# Fitting a nanobody to acyl carrier protein

The site on Desulfovibrio acyl carrier protein posed a problem of mixed chemistry. Hydrophobic side chains lay among acidic and basic ones, so a binder had to cover a greasy surface while accommodating charges that pay a price for leaving water.

Target sequence: MSVDIKALQQALKDAGIAPANGGEWLADVPLLRQGLDSIDFPAFIALLEDRFKVSISDAEMMRLRTLNDFAAFLDGKAG

Starting nanobody: QVQLVESGGGLVQPGGSLRLSCAASGIPIGILMAGWYRQAPGKQRELVARSLSSSRTDYADSVKGRFTISRDNDKSTVYLQMNSLKPEDTAVYYCNILYMDLATLDQGASWGQGTQVTVSS

Folding the sequences together gives this model.
């Protein structure tokens, strides 16, 4: 089972977090370069932990930069 | 380059208190996540406290109610207030910061070199 990029884009929208360019979040560009700031990043992490019932360690967070990264990580945690 | 310097460790009697500080320097950053870890001799490094957001902090069960993580974003500094210390709290304590470089918007991470905390029995 693969985690859908659209589900992650929707999670950001549900949290009230919009990309700086006003369009959709690009899947292969770092979120911090698309307007996710230091307040939004931890909020998104917390939302993903709650929605997907996972824990994201500090070491894992260090490797999560793009929606593709998050999708692959969550896909590996699916269970 | 972000460098983290821990301070505030030392020798303390059981029941005592210490306040650890972790100061980040080098470049302007936004703290994305901060955590304190500890490693006792012969054991693996373990998470003690994590500050993810203003309303989301996690603590190891063994320290809940005794330790408090906090941060001062203006000073790029993270703190760990340790109260009611026990001999089993003896360890080297490390801070870890996941940060946003405010000039480049790049994500980075850094670890401190550690500060020794010894609680004598």
């Amino acid at each position: 089972m693969s985690v859908d990029i659209k589900a992650l884009q929707q999670a950001l929208k549900d949290a009230g977090i919009a990309p700086a360019n006003g369009g959709e979040w690009l899947a292969d560009v770092p979120l911090l370069r698309q307007g996710l700031d230091s307040i939004d990043f931890p909020a998104f992490i917390a939302l993903l932990e709650d929605r997907f019932k996972v824990s994201i360690s500090d070491a894992e967070m260090m490797r999560l930069r793009t929606l593709n990264d998050f999708a692959a990580f969550l896909d590996g945690k699916a269970g | 380059q972000v460098q983290l310097v821990e301070s505030g460790g030392g020798l303390v009697q059981p029941g005592g208190s210490l306040r650890l500080s972790c100061a980040a320097s080098g470049i302007p950053i936004g703290i994305l996540m901060a955590g304190w870890y500890r490693q006792a001799p012969g054991k693996q490094r373990e998470l003690v406290a994590r500050s993810l957001s203003s309303s989301r902090t996690d603590y190891a069960d063994s320290v809940k109610g005794r330790f408090t993580i906090s941060r001062d974003n203006d000073k790029s500094t993270v703190y760990l207030q340790m109260n009611s210390l026990k001999p089993e709290d003896t360890a080297v304590y490390y801070c870890n910061i996941l940060y946003m470089d405010l000039a480049t918007l790049d994500q980075g991470a850094s670890w401190g070199q550690g500060t020794q905390v010894t609680v004598s029995s």

All structures and effects on binding here came from a prediction model, not from the bench. Residues were numbered sequentially along each chain, without an antibody numbering scheme. Every swap was made in the nanobody, and each mutant was compared with the parent, the best design up to that point.

## Tryptophan in place of Arg56

Arg56, in CDR2, formed a salt bridge with the target's Glu49. The tryptophan mutant ranked lower. It could not be placed reliably on the target, perhaps because a neutral ring offered the carboxylate no countercharge.

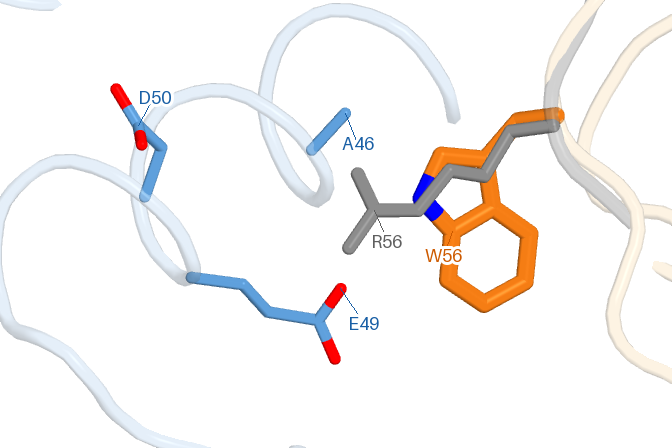
Tryptophan (orange) in place of Arg56 (gray), with target Ala46, Glu49 and Asp50 (blue). Dashes in these pictures mark polar contacts in a single prediction; the discussion ignores those that don't recur across predictions.

## Glycine in place of Asn96

Asn96, at the base of CDR3, only grazed the target's Asp58. Glycine was predicted to be neutral and was not retained. It made no lasting contact, suggesting that the amide had contributed little.

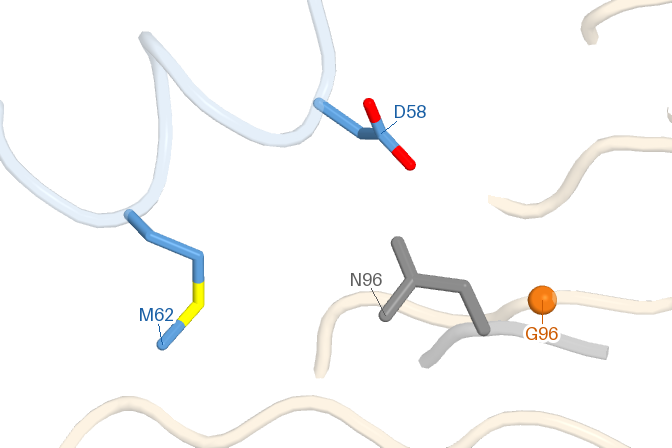
Glycine in place of Asn96, with target Asp58 and Met62.

## Phenylalanine in place of Met33, lysine in place of Leu105

Met33, in CDR1, lay against the target's Asp58 and Met61, while Leu105, in CDR3, rested on its Arg33. The double mutant ranked about level with the parent, which stayed. Both new residues kept those partners, lysine plausibly through its hydrocarbon stem. Nanobody Arg50 gained a salt bridge to target Asp58, while nanobody Leu52 lost target Ala46.

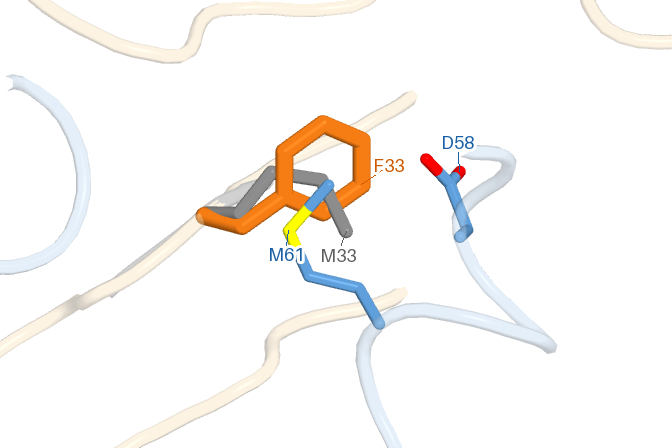
Phenylalanine in place of Met33, with target Asp58 and Met61.

## Tyrosine in place of Gly108

Gly108, in CDR3, had no steady partner on the target. Predicted affinity was higher with tyrosine, and this mutant became the parent. Tyrosine made no steady contact either, so the contacts left the gain unexplained. Replacing a flexible glycine may have stiffened the loop.

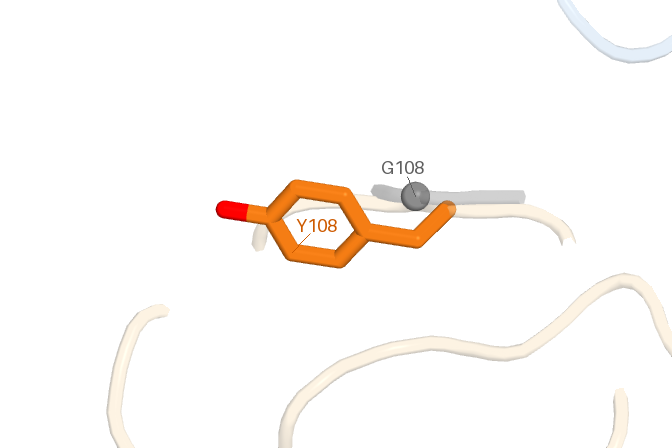
Tyrosine in place of Gly108, with no target residue close enough to draw.

## Phenylalanine in place of Leu52, histidine in place of Asn96

Leu52, in CDR2, nestled against the target's Pro42, Ile45, Ala46 and Met61, and Asn96 brushed its Asp58. Together the swaps were predicted to be deleterious.

Phe52 lost Pro42 and Ala46 but reached the target's Glu49, and His96 hydrogen-bonded to Asp58. Nanobody Arg50 left Glu49 and the target's Ile56 backbone for Asp58, while nanobody Arg56 lost its salt bridge to target Asp50. This rearrangement probably cost more than it returned, though neither swap could be blamed alone.

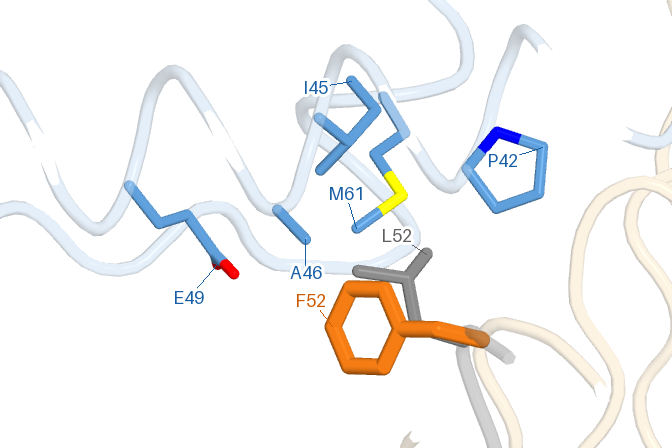
Phenylalanine in place of Leu52, with target Pro42, Ile45, Ala46, Glu49 and Met61.

## Tryptophan in place of Arg56, alongside Tyr108

In this parent, Arg56 touched the target's Ala46 and paired with both Glu49 and Asp50. With tryptophan, the mutant ranked far lower. Its position was again uncertain, consistent with this acidic patch needing a positive partner.

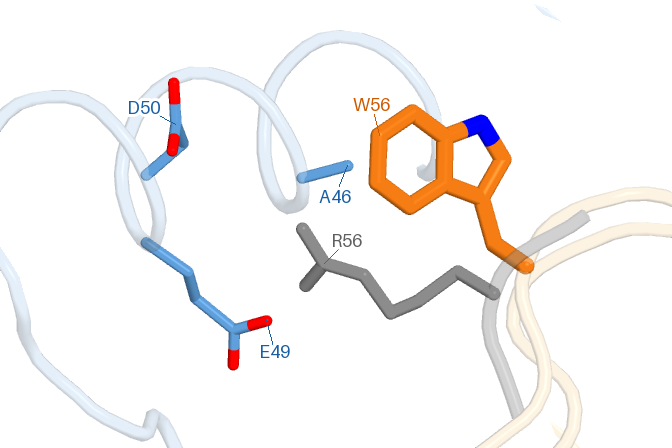
Tryptophan in place of Arg56, with target Ala46, Glu49 and Asp50.

## Alanine in place of Leu32

The nanobody's Leu32, in CDR1, sat against the target's Ser38 and Phe41. Predicted affinity was much lower with alanine. No convincing complex emerged, and a methyl group was probably too short to cover the aromatic ring.

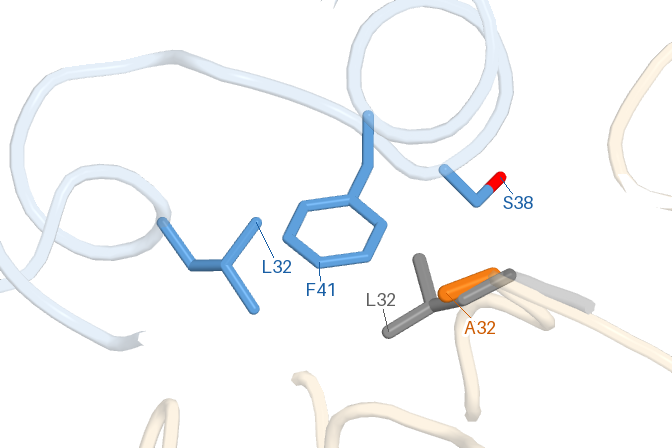
Alanine in place of nanobody Leu32, with target Leu32, Ser38 and Phe41.

## Glycine in place of Leu105

Leu105 leaned on the target's Arg33. Glycine was predicted to be strongly deleterious, leaving the binding mode unresolved. Besides removing a contact, it may have loosened CDR3, which lysine would have been less likely to do.

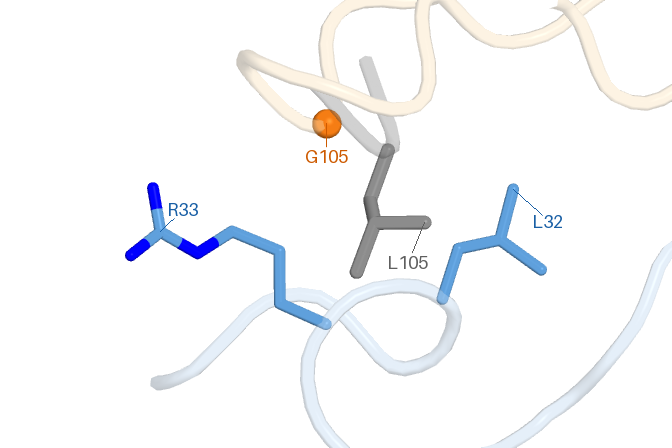
Glycine in place of Leu105, with target Leu32 and Arg33.

## Leucine in place of Met33, isoleucine in place of Gln107

Met33 touched the target's Asp58 and Met61. Gln107, in CDR3, contacted the target's Leu32 and Arg65 and hydrogen-bonded to the backbone of Met61 and Met62. Predicted affinity was essentially unchanged, and the parent stayed.

Leu33 kept methionine's partners, while Ile107 gave up the hydrogen bonds and lay against target Leu32 and Phe41. Hydrophobic burial may have offset the polar losses. Nanobody Leu105 also lost target Arg33, suggesting that this contact was not itself essential.

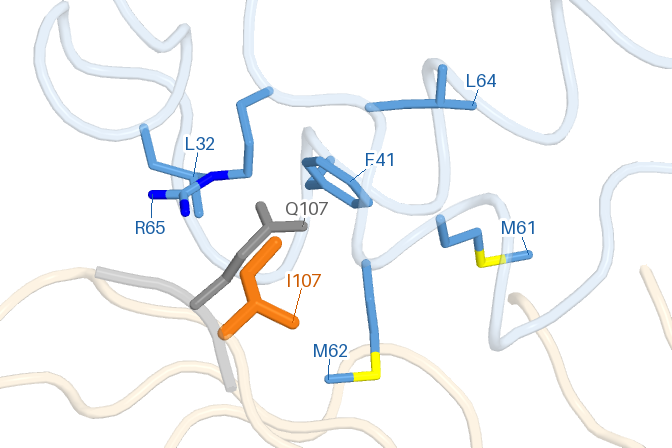
Isoleucine in place of Gln107, with target Leu32, Phe41, Met61, Met62, Leu64 and Arg65.

## Methionine in place of Arg56

Arg56 still bridged the target's Glu49 and Asp50 and touched Ala46. The methionine mutant ranked lower and had no trustworthy placement. Methionine is long and flexible like arginine, so missing charge, more than shape, was the likely fault it shared with tryptophan.

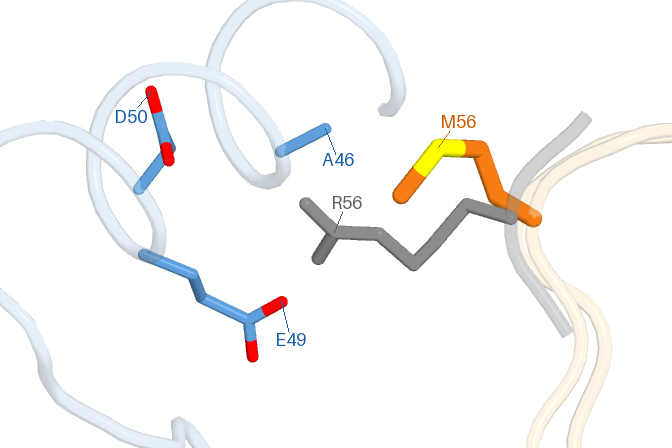
Methionine in place of Arg56, with target Ala46, Glu49 and Asp50.

## Leucine in place of Ile31

Ile31, in CDR1, skimmed the target's Ser38. The swap was predicted to be neutral and was set aside. Leucine made the same marginal contact, so branching apparently mattered little here.

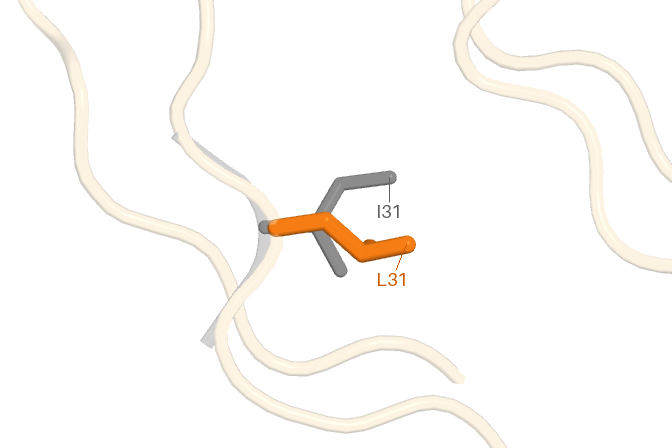
Leucine in place of Ile31, with no target residue near enough to show.

## Threonine in place of Ser53

Ser53, in CDR2, made no persistent contact with the target. Threonine was predicted to be beneficial and was carried forward. It reached the target's Pro42, probably because its extra methyl group could meet the nonpolar ring.

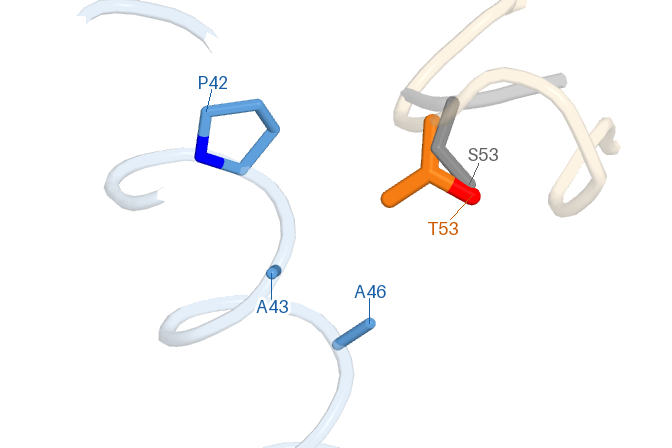
Threonine in place of Ser53, with target Pro42, Ala43 and Ala46.

## Phenylalanine in place of Tyr108

Tyr108 now lightly touched the target's Met62. The phenylalanine mutant ranked about the same, and tyrosine stayed. The new ring had no steady contact, and the hydroxyl seemed dispensable.

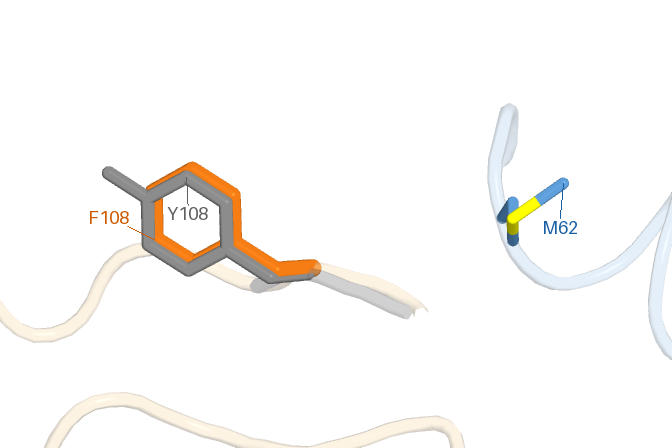
Phenylalanine in place of Tyr108, with target Met62.

## Tryptophan in place of Asp106

Asp106, in CDR3, formed a salt bridge with the target's Arg33. Predicted affinity was far lower with tryptophan. The ring lay against the target's Arg65 instead, and its bulk may have disturbed the fit of the loop.

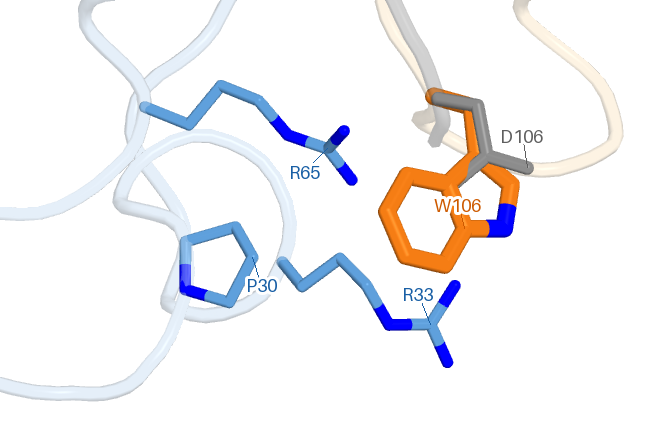
Tryptophan in place of Asp106, with target Pro30, Arg33 and Arg65.

## Valine in place of Asn96, glycine in place of Asp106

Asn96 grazed the target's Asp58, and Asp106 paired with its Arg33. This mutant ranked higher and became the parent.

Val96 remained marginal, Gly106 had no steady partner, and nanobody Gln107 shifted from target Arg65 to Phe41. A resettled loop might explain the gain, but neither swap could be credited alone. The salt bridge was dispensable in this setting, which pointed to bulk as tryptophan's problem.

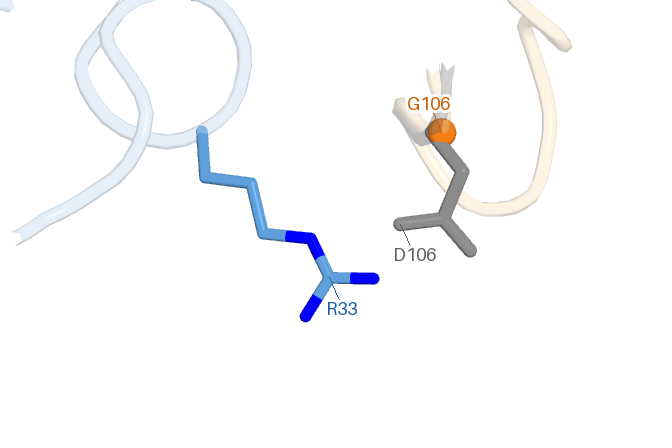
Glycine in place of Asp106, with target Arg33.

## Valine in place of Arg50, phenylalanine in place of Leu52

Arg50, in CDR2, paired with the target's Glu49 and hydrogen-bonded to its Ile56 backbone. Leu52 covered target Pro42, Ile45, Ala46 and Met61. The combination ranked far lower, with no dependable pose. Valine could supply neither polar interaction, and phenylalanine may have crowded the patch, but their effects could not be separated.

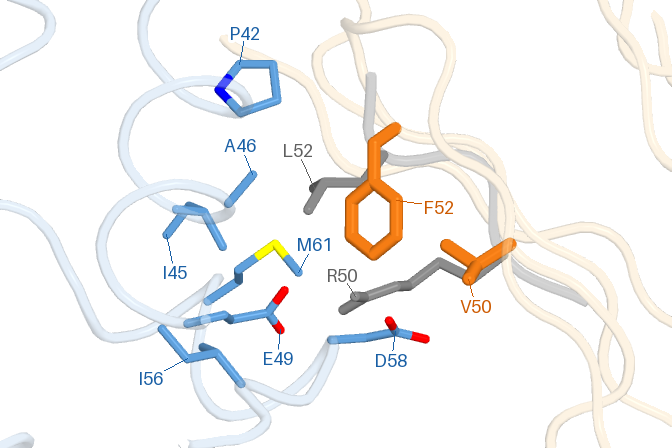
Valine in place of Arg50 and phenylalanine in place of Leu52, laid onto the parent's pose, with target Pro42, Ile45, Ala46, Glu49, Ile56, Asp58 and Met61.

## Tyrosine in place of Met33

Met33 lay against the target's Asp58 and Met61. Tyrosine was predicted to be strongly deleterious, and the model found no secure arrangement. Phenylalanine had been tolerated in an earlier double mutant, so the added hydroxyl may have clashed or been buried unpaired.

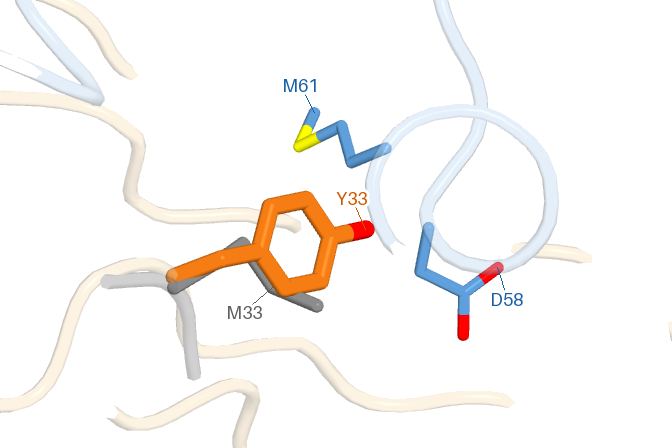
Tyrosine in place of Met33, with target Asp58 and Met61.

## The final design and what the target favored

The best design carried Thr53, Val96, Gly106 and Tyr108. It ranked far higher than the start, although its predicted interface was only moderately confident.

Final nanobody: QVQLVESGGGLVQPGGSLRLSCAASGIPIGILMAGWYRQAPGKQRELVARSLTSSRTDYADSVKGRFTISRDNDKSTVYLQMNSLKPEDTAVYYCVILYMDLATLGQYASWGQGTQVTVSS

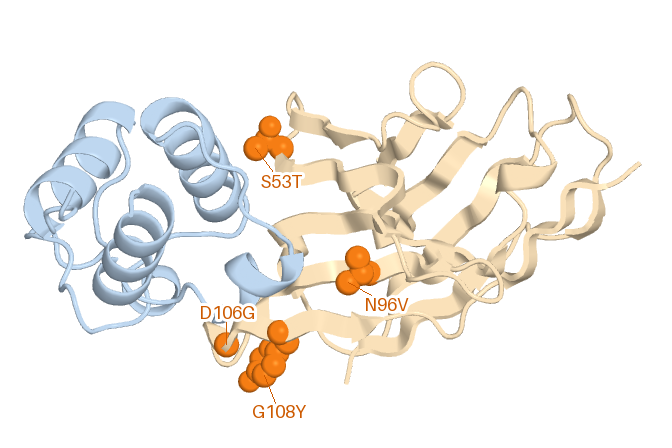
The final complex, with the target pale blue, the nanobody pale orange and the changed side chains as orange spheres.

The predictions favored positive charge facing the target's Glu49 and Asp50, supplied by nanobody Arg56 and probably Arg50. They favored medium-sized nonpolar side chains at nanobody positions 32, 33 and 52, covering the target's Phe41, Met61 and Ile45, with Thr53 reaching its Pro42. Nanobody Tyr37, Leu98 and Met100 also lined the interface but were never varied.

In CDR3, the predictions favored a substantial side chain at 105 and an aromatic ring at 108, and accepted glycine at 106 alongside Val96. Position 107 accommodated glutamine or, in a double mutant, isoleucine. The swaps to avoid were uncharged residues at 56, alanine at 32, tyrosine at 33, glycine at 105 and tryptophan at 106. Phenylalanine at 52 remained suspect, though it was never tried alone.